How does an antibody grip a surface where negative charge and hydrophobic side chains lie side by side? This site on the nucleoside-triphosphatase DRN45_01370 poses that problem, with glutamates among methionines and isoleucines on a helix and nearby strands.

Target sequence: MNILLTGKPRIGKTTIIKKVVKDLKDVGGFYTEEIGDGYRKGFRIITLDGREGVLAHMGIKSRYRVGKYGVNIEDLENIAVKSVEESLDKDIIVIDEIGKMEIFSEKFRNTLEKALDTGKVLGTIMKKSNYFADKVKSRKDVEIIPVEESNRDMLIEEIKETLNQKNLKHRT

Starting antibody Fv: VH: EVTLKESGPALVKPTQTLTLTCTFSGFSMSEGMVNIGWIRQPPGKALEWLANIGSLDGKYYNPSLKNRLTISKDTSKNQVVLTMTNMDPVDTATYYCARFRLTRVDVWGQGTMVTVSS VL: DIQMTQSPSSLSASVGDRVTITCLASEDIHDALAWYQQKPGKAPKLLIYATSKLESGVPSRFSGSGSGTDYTLTISSLQPEDFATYYCQQALRRPLTFGGGTKVEIK

Modelled complex:
């Protein structure tokens, strides 16, 4: 079963994922973080094994744009997508975020479908409707979980219980 | 096939402690997104969530009853046990064992009726 | 705690009728809503989760919709086996809370 968190920007989705996977050893993939001190200039890619890239930035000229941010397709595909490809046999595959920027890449979309087929994805997905994101949300092997301030602590504990159950199944 | 079966006394006197056992089969608590818990239904009234326990011994209680409830498990016997102290006639209900997938119930036990009276 | 209010508390309908049951949450529950069917003398059974996702083995005449605080269960063509009480449940956070139920009686 794949678990995808949804909710407003800055509600704490990435923080939930980081807290859940902190003590697990067989985890791969990537998450994204904002670039900027007090104002958002863009987004960076950080893989679970420590590689870094730029997902999007105000200073990037690209055919692929979301608002004022140009998308760095090269880093998206060579760092973020690559980290997911390398993690298809791991216990947990982190994909943060399945969003407008990432969906521009056909390589991302194809690799995401392979990752979801394993049933091991823990990630985030854009709340707003998008034809590809809606296809992902409609999958029978995907659980969409809304994140709010009032349920964040509960979700950390629920997801830890679920993932540790999966890890125990694979130990022998 | 997945089954949950409740066992315990049908009659309890006020102030006594109720102990209910849920015996489950057809699945393991180590399967993903699965907790075992308890829900009660007073005659002709709405359902009320009581408690959950996970495979990693995470325990969660309804705050309105938290000082009266204890939930535990014995995974070697496929059992979950609920203890509820200081029973009162208002606690008369059918008590269900339930399998939770996250926060929804996907499998219910048949229920056991517990009457609290002098 | 999130209070769930169902309406109507009971209804009578004929086989073949379209039946609609409403569930109101005291705050936005962000589509985290489940529906259960309970037949007399039996345990509840999950019908729908996440507002509109149909549980495996549930007939397609059952559907769910809604958003925010307002949610609806619809039975598109009522069948004799649909005589039951229906409950909604918010699944956003603990304590998990249920609606008061809607009893569907077949004429």

Binder residues are marked HC (heavy chain) or LC (light chain), and unmarked residues belong to the target. Numbering is sequential along each chain. All structures and binding effects here are computed estimates that experiments would have to confirm.

HC and LC contact the site through their CDR loops. In CDR-L3, LC R94 lies against M154 and forms a salt bridge with E158. Does LC R94L make a better binder? No, it is predicted to be far poorer, and the starting design stays the parent. No reliable pose emerges, perhaps because leucine offers E158 no polar partner.

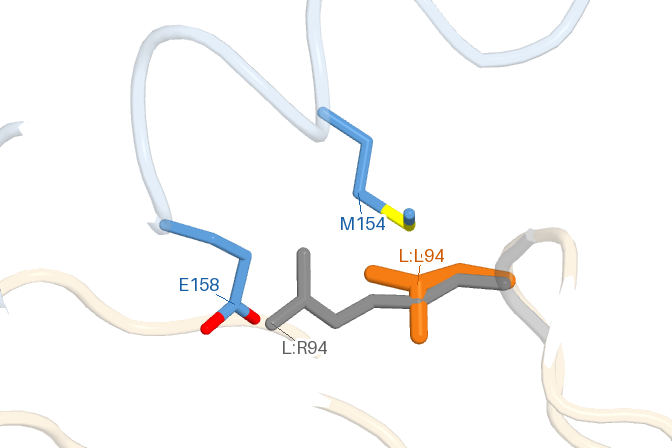
LC R94L laid onto the parent's pose, with the old side chain gray, the new one orange, and target M154 and E158 blue. Each close-up shows one of several predicted models, with close polar atoms joined by dashes; the text counts only contacts that most of the models share.

LC L92, in the same loop, makes a backbone hydrogen bond to N151. Does LC L92S lose affinity? Yes, predicted affinity falls sharply, and the parent stands. The candidate cannot be placed with confidence. Serine could make the same backbone bond, so leucine's bulk may be what matters.

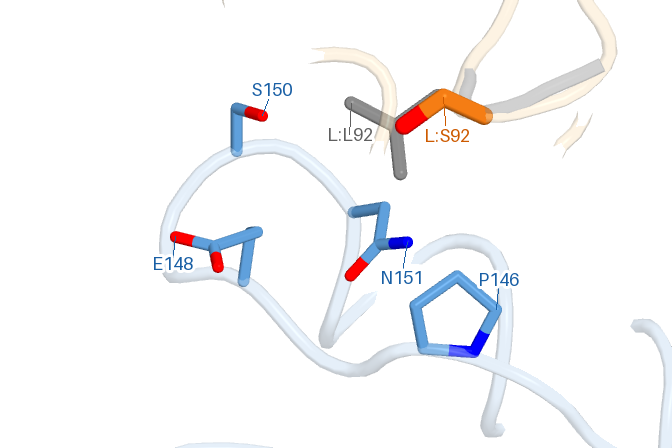
LC L92S laid onto the parent's pose, near target P146 and N151.

HC L102 in CDR-H3 rests against E143, I145 and E158. Would HC L102F leave binding unaffected? No, binding is expected to rise, and this candidate becomes the parent. Phenylalanine keeps those neighbors and also reaches I3 and I159, probably filling a hydrophobic patch more completely.

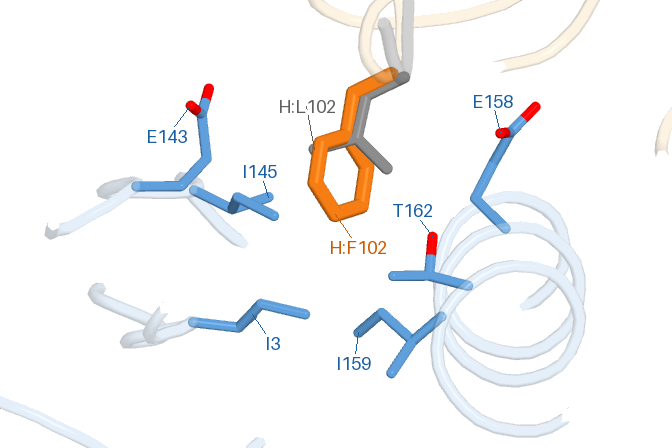
HC L102F among target I3, E143, I145, E158 and I159.

LC K53 in CDR-L2 hydrogen-bonds to the backbone of K137 and V142, while LC R93 in CDR-L3 touches and hydrogen-bonds to S150. What word describes the predicted effect of LC K53Y + LC R93W? Decline, and a large one, so both edits are dropped. The model finds no dependable pose. Bulky rings may suit these polar contacts badly, though neither edit can be blamed alone.

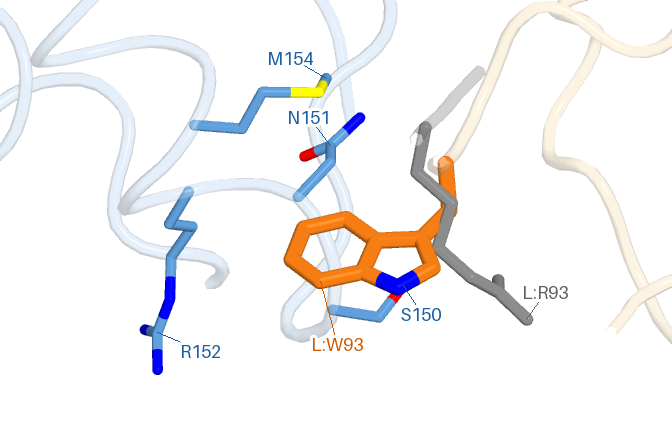
LC R93W beside target S150, N151 and R152.

HC N35 in CDR-H1 hydrogen-bonds to E158, and HC S55 in CDR-H2 to Q165. Is HC N35D + HC S55N a better binder than the parent? No, it is computed to be poorer and is set aside. HC N55 touches Q165 without that bond and makes a backbone hydrogen bond to E161, while HC M33 loses contact with M1. HC D35 sits close to E158 and E161, so charge repulsion is a plausible contributor.

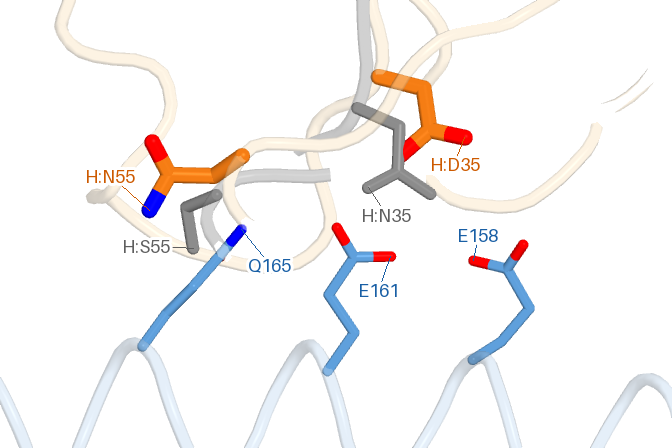
HC N35D + HC S55N with target E158, E161 and Q165.

HC Y60 in CDR-H2 leans on E157. Does HC Y60H cost affinity? No, predicted affinity is about the same, and the parent is kept. Histidine hydrogen-bonds to E157, apparently an even trade for tyrosine's packing.

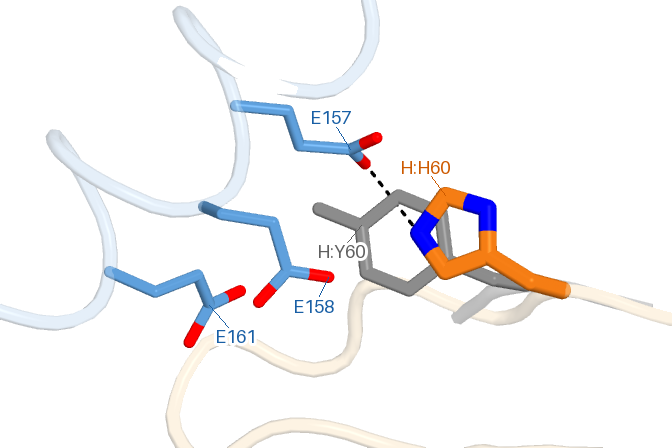
HC Y60H near target E157, E158 and E161.

The parent still has HC N35, hydrogen-bonded to E158. Is it true that HC N35R leaves binding unchanged? No, modelled binding rises, and the edit is carried forward. Arginine forms salt bridges with E158 and E161, suggesting that positive charge suits this acidic helix. Elsewhere, HC F102 trades I3 for M154 and L155.

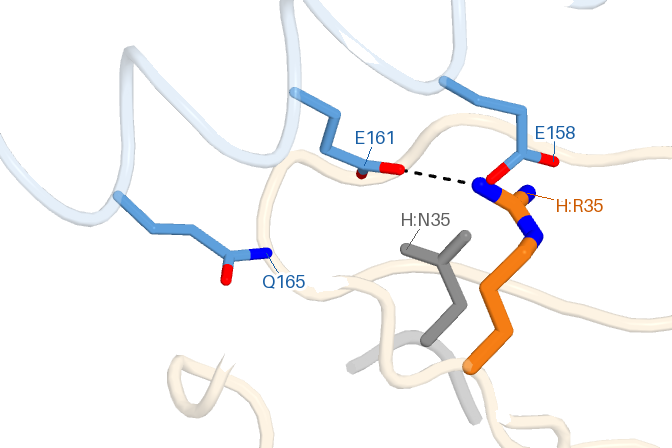
HC N35R with target E158, E161 and Q165.

In this parent, LC L92 touches P146 as well as bonding to N151 through its backbone. What does LC L92Q do to predicted binding? It declines, steeply, so leucine stays. No trustworthy pose is found. Glutamine is near leucine in size but, like serine, polar, which suggests that this position needs hydrophobic character.

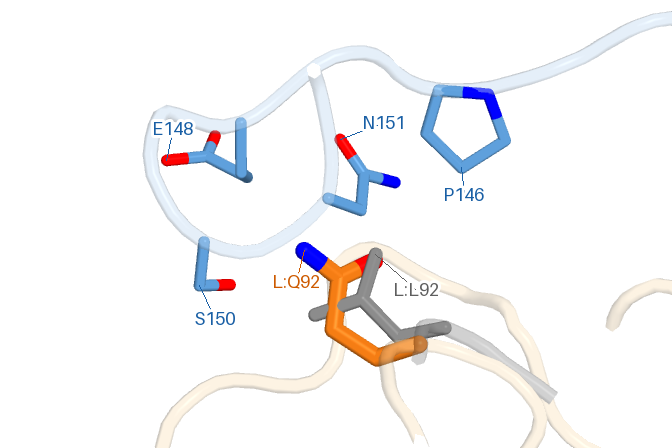
LC L92Q laid onto the parent's pose, near target P146 and N151.

HC E31 in CDR-H1 only grazes Q165. Does HC E31D bind better than the parent? No, the two are predicted to be on par, and the edit is not kept. Aspartate makes no lasting target contact, so this position probably contributes little.

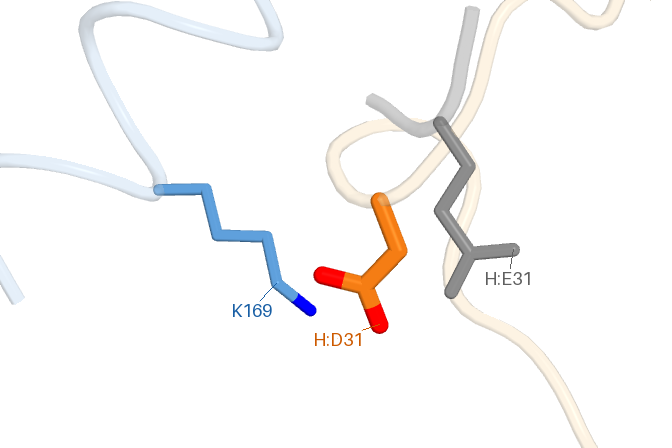
HC E31D and target K169, with the parent laid onto the candidate's pose.

HC M33 in CDR-H1 contacts I3, I145, E158 and T162. HC L56 in CDR-H2 lies against E161 and N164, with a backbone hydrogen bond to E161. Does HC M33G + HC L56Q lose affinity? No, it gains predicted affinity and becomes the parent. HC G33 only brushes E161 and T162, and HC Q56 meets K166. HC F102 shifts back toward I3 and E143, and HC S55 gains a hydrogen bond to E161 as HC R35 loses its bridge there. Removing methionine may give the phenylalanine room, but the contacts do not clearly explain the gain.

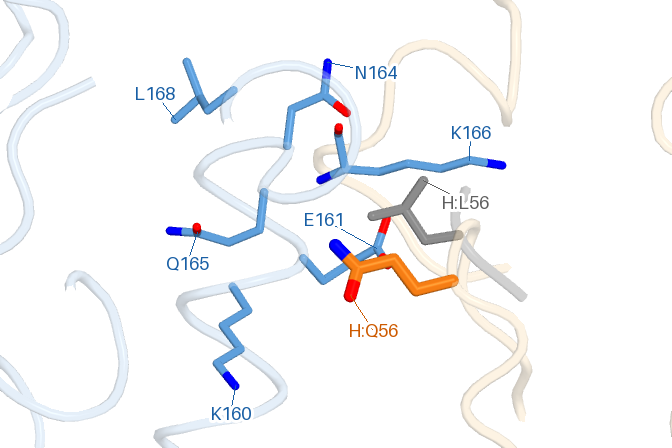
HC L56Q among target E161, N164, K166 and L168.

LC R93 still touches and hydrogen-bonds to S150. Would binding be unaffected by LC R93N? No, it is expected to drop, and arginine is retained. Asparagine hydrogen-bonds to S150, including its backbone, and touches N151, so the local contacts give no obvious reason for the loss.

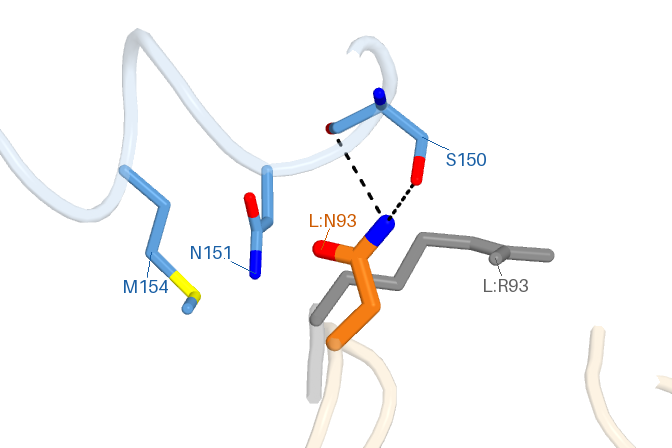
LC R93N beside target S150, N151 and M154.

HC G58 in CDR-H2 has no stable target contact, while LC R94 touches M154 and bridges to E158. Which word sums up the computed effect of HC G58L + LC R94Y? Improvement, and both edits enter the parent. HC L58 lies along E157, E158 and E161, with a backbone hydrogen bond to E161. LC Y94 covers M154 and hydrogen-bonds to E158, which leucine's side chain could not do. HC R35 also regains its bridge to E161. Fuller coverage of the helix may explain the gain, though each edit's share is unknown.

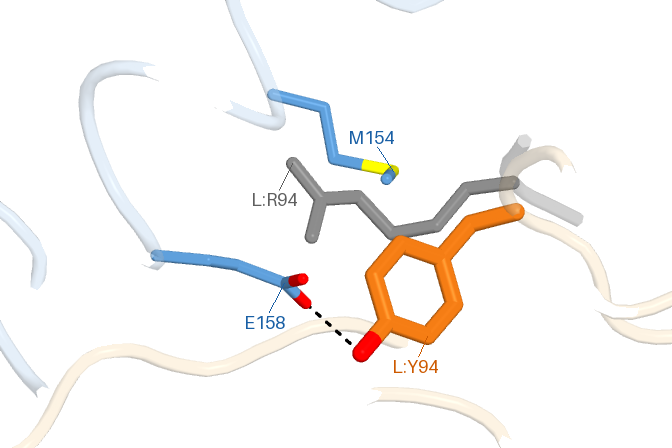
LC R94Y with target M154 and E158.

HC R104 in CDR-H3 forms a salt bridge with E143, and LC Y94 now engages M154 and E158. Is HC R104G + LC Y94N the better binder? No, it is predicted to be poorer, so the parent holds. Glycine has no steady contact, asparagine scarcely reaches M154 and E158, and HC R35 loses its bridge to E158. Shortening either side chain could be responsible.

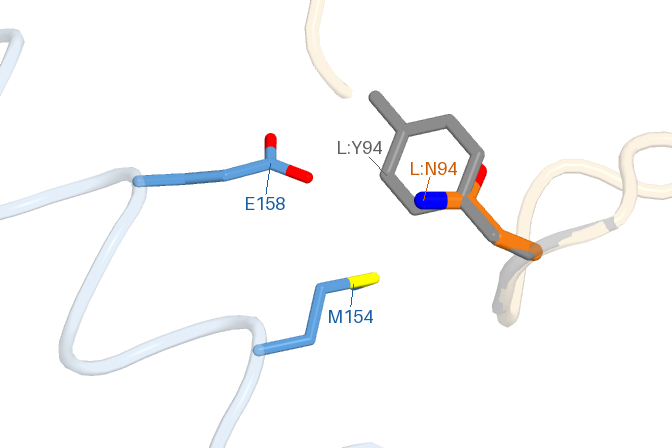
LC Y94N with target M154 and E158.

HC Y60 now rests on M154 and E158, and LC L92 still meets P146 and N151. Does HC Y60F + LC L92A give up affinity? Yes, the predicted loss is large, and neither edit is kept. HC F60 retains only M154, LC A92 just skims N151, and the links from HC R35 to E158 and LC R93 to S150 disappear. The earlier losses on replacing LC L92 make alanine the likelier cause, although this pair does not isolate it.

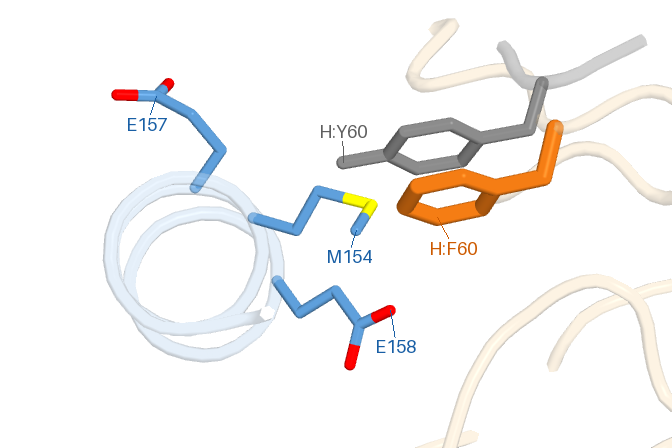
HC Y60F near target M154, E157 and E158.

The best design overall carries HC M33G + HC N35R + HC L56Q + HC G58L + HC L102F + LC R94Y. It is predicted to bind far better than the start, with a confidently modelled interface.

Its sequence: VH: EVTLKESGPALVKPTQTLTLTCTFSGFSMSEGGVRIGWIRQPPGKALEWLANIGSQDLKYYNPSLKNRLTISKDTSKNQVVLTMTNMDPVDTATYYCARFRFTRVDVWGQGTMVTVSS VL: DIQMTQSPSSLSASVGDRVTITCLASEDIHDALAWYQQKPGKAPKLLIYATSKLESGVPSRFSGSGSGTDYTLTISSLQPEDFATYYCQQALRYPLTFGGGTKVEIK

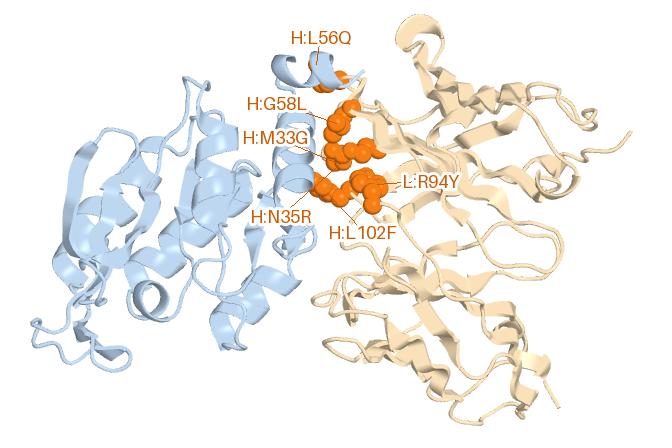
The whole final complex, with the target pale blue, the binder pale orange, and side chains that differ from the start as orange spheres.

For this target, the predictions favor positive charge facing the glutamates, with HC R35 at E158 and E161 and HC R104 at E143, beside a large hydrophobic ring, HC F102, over I3 and I145. Along the helix, they favor a long side chain at LC 94 that both covers M154 and offers E158 a polar partner, while HC 60 accepts tyrosine or histidine. HC L58 adds packing there and HC Q56 ends up hydrogen-bonded to N164, though these, like HC G33, are supported only by paired edits. The favored LC also keeps leucine at 92 against P146, with LC K53 bonding to the target backbone and LC R93 to S150. The predictions argue against polar or small residues at LC 92, leucine at LC 94 and asparagine at LC 93. Less certainly, they disfavor an acid at HC 35, aromatic rings at LC 53 and 93 together, and shortening HC 104 and LC 94 together.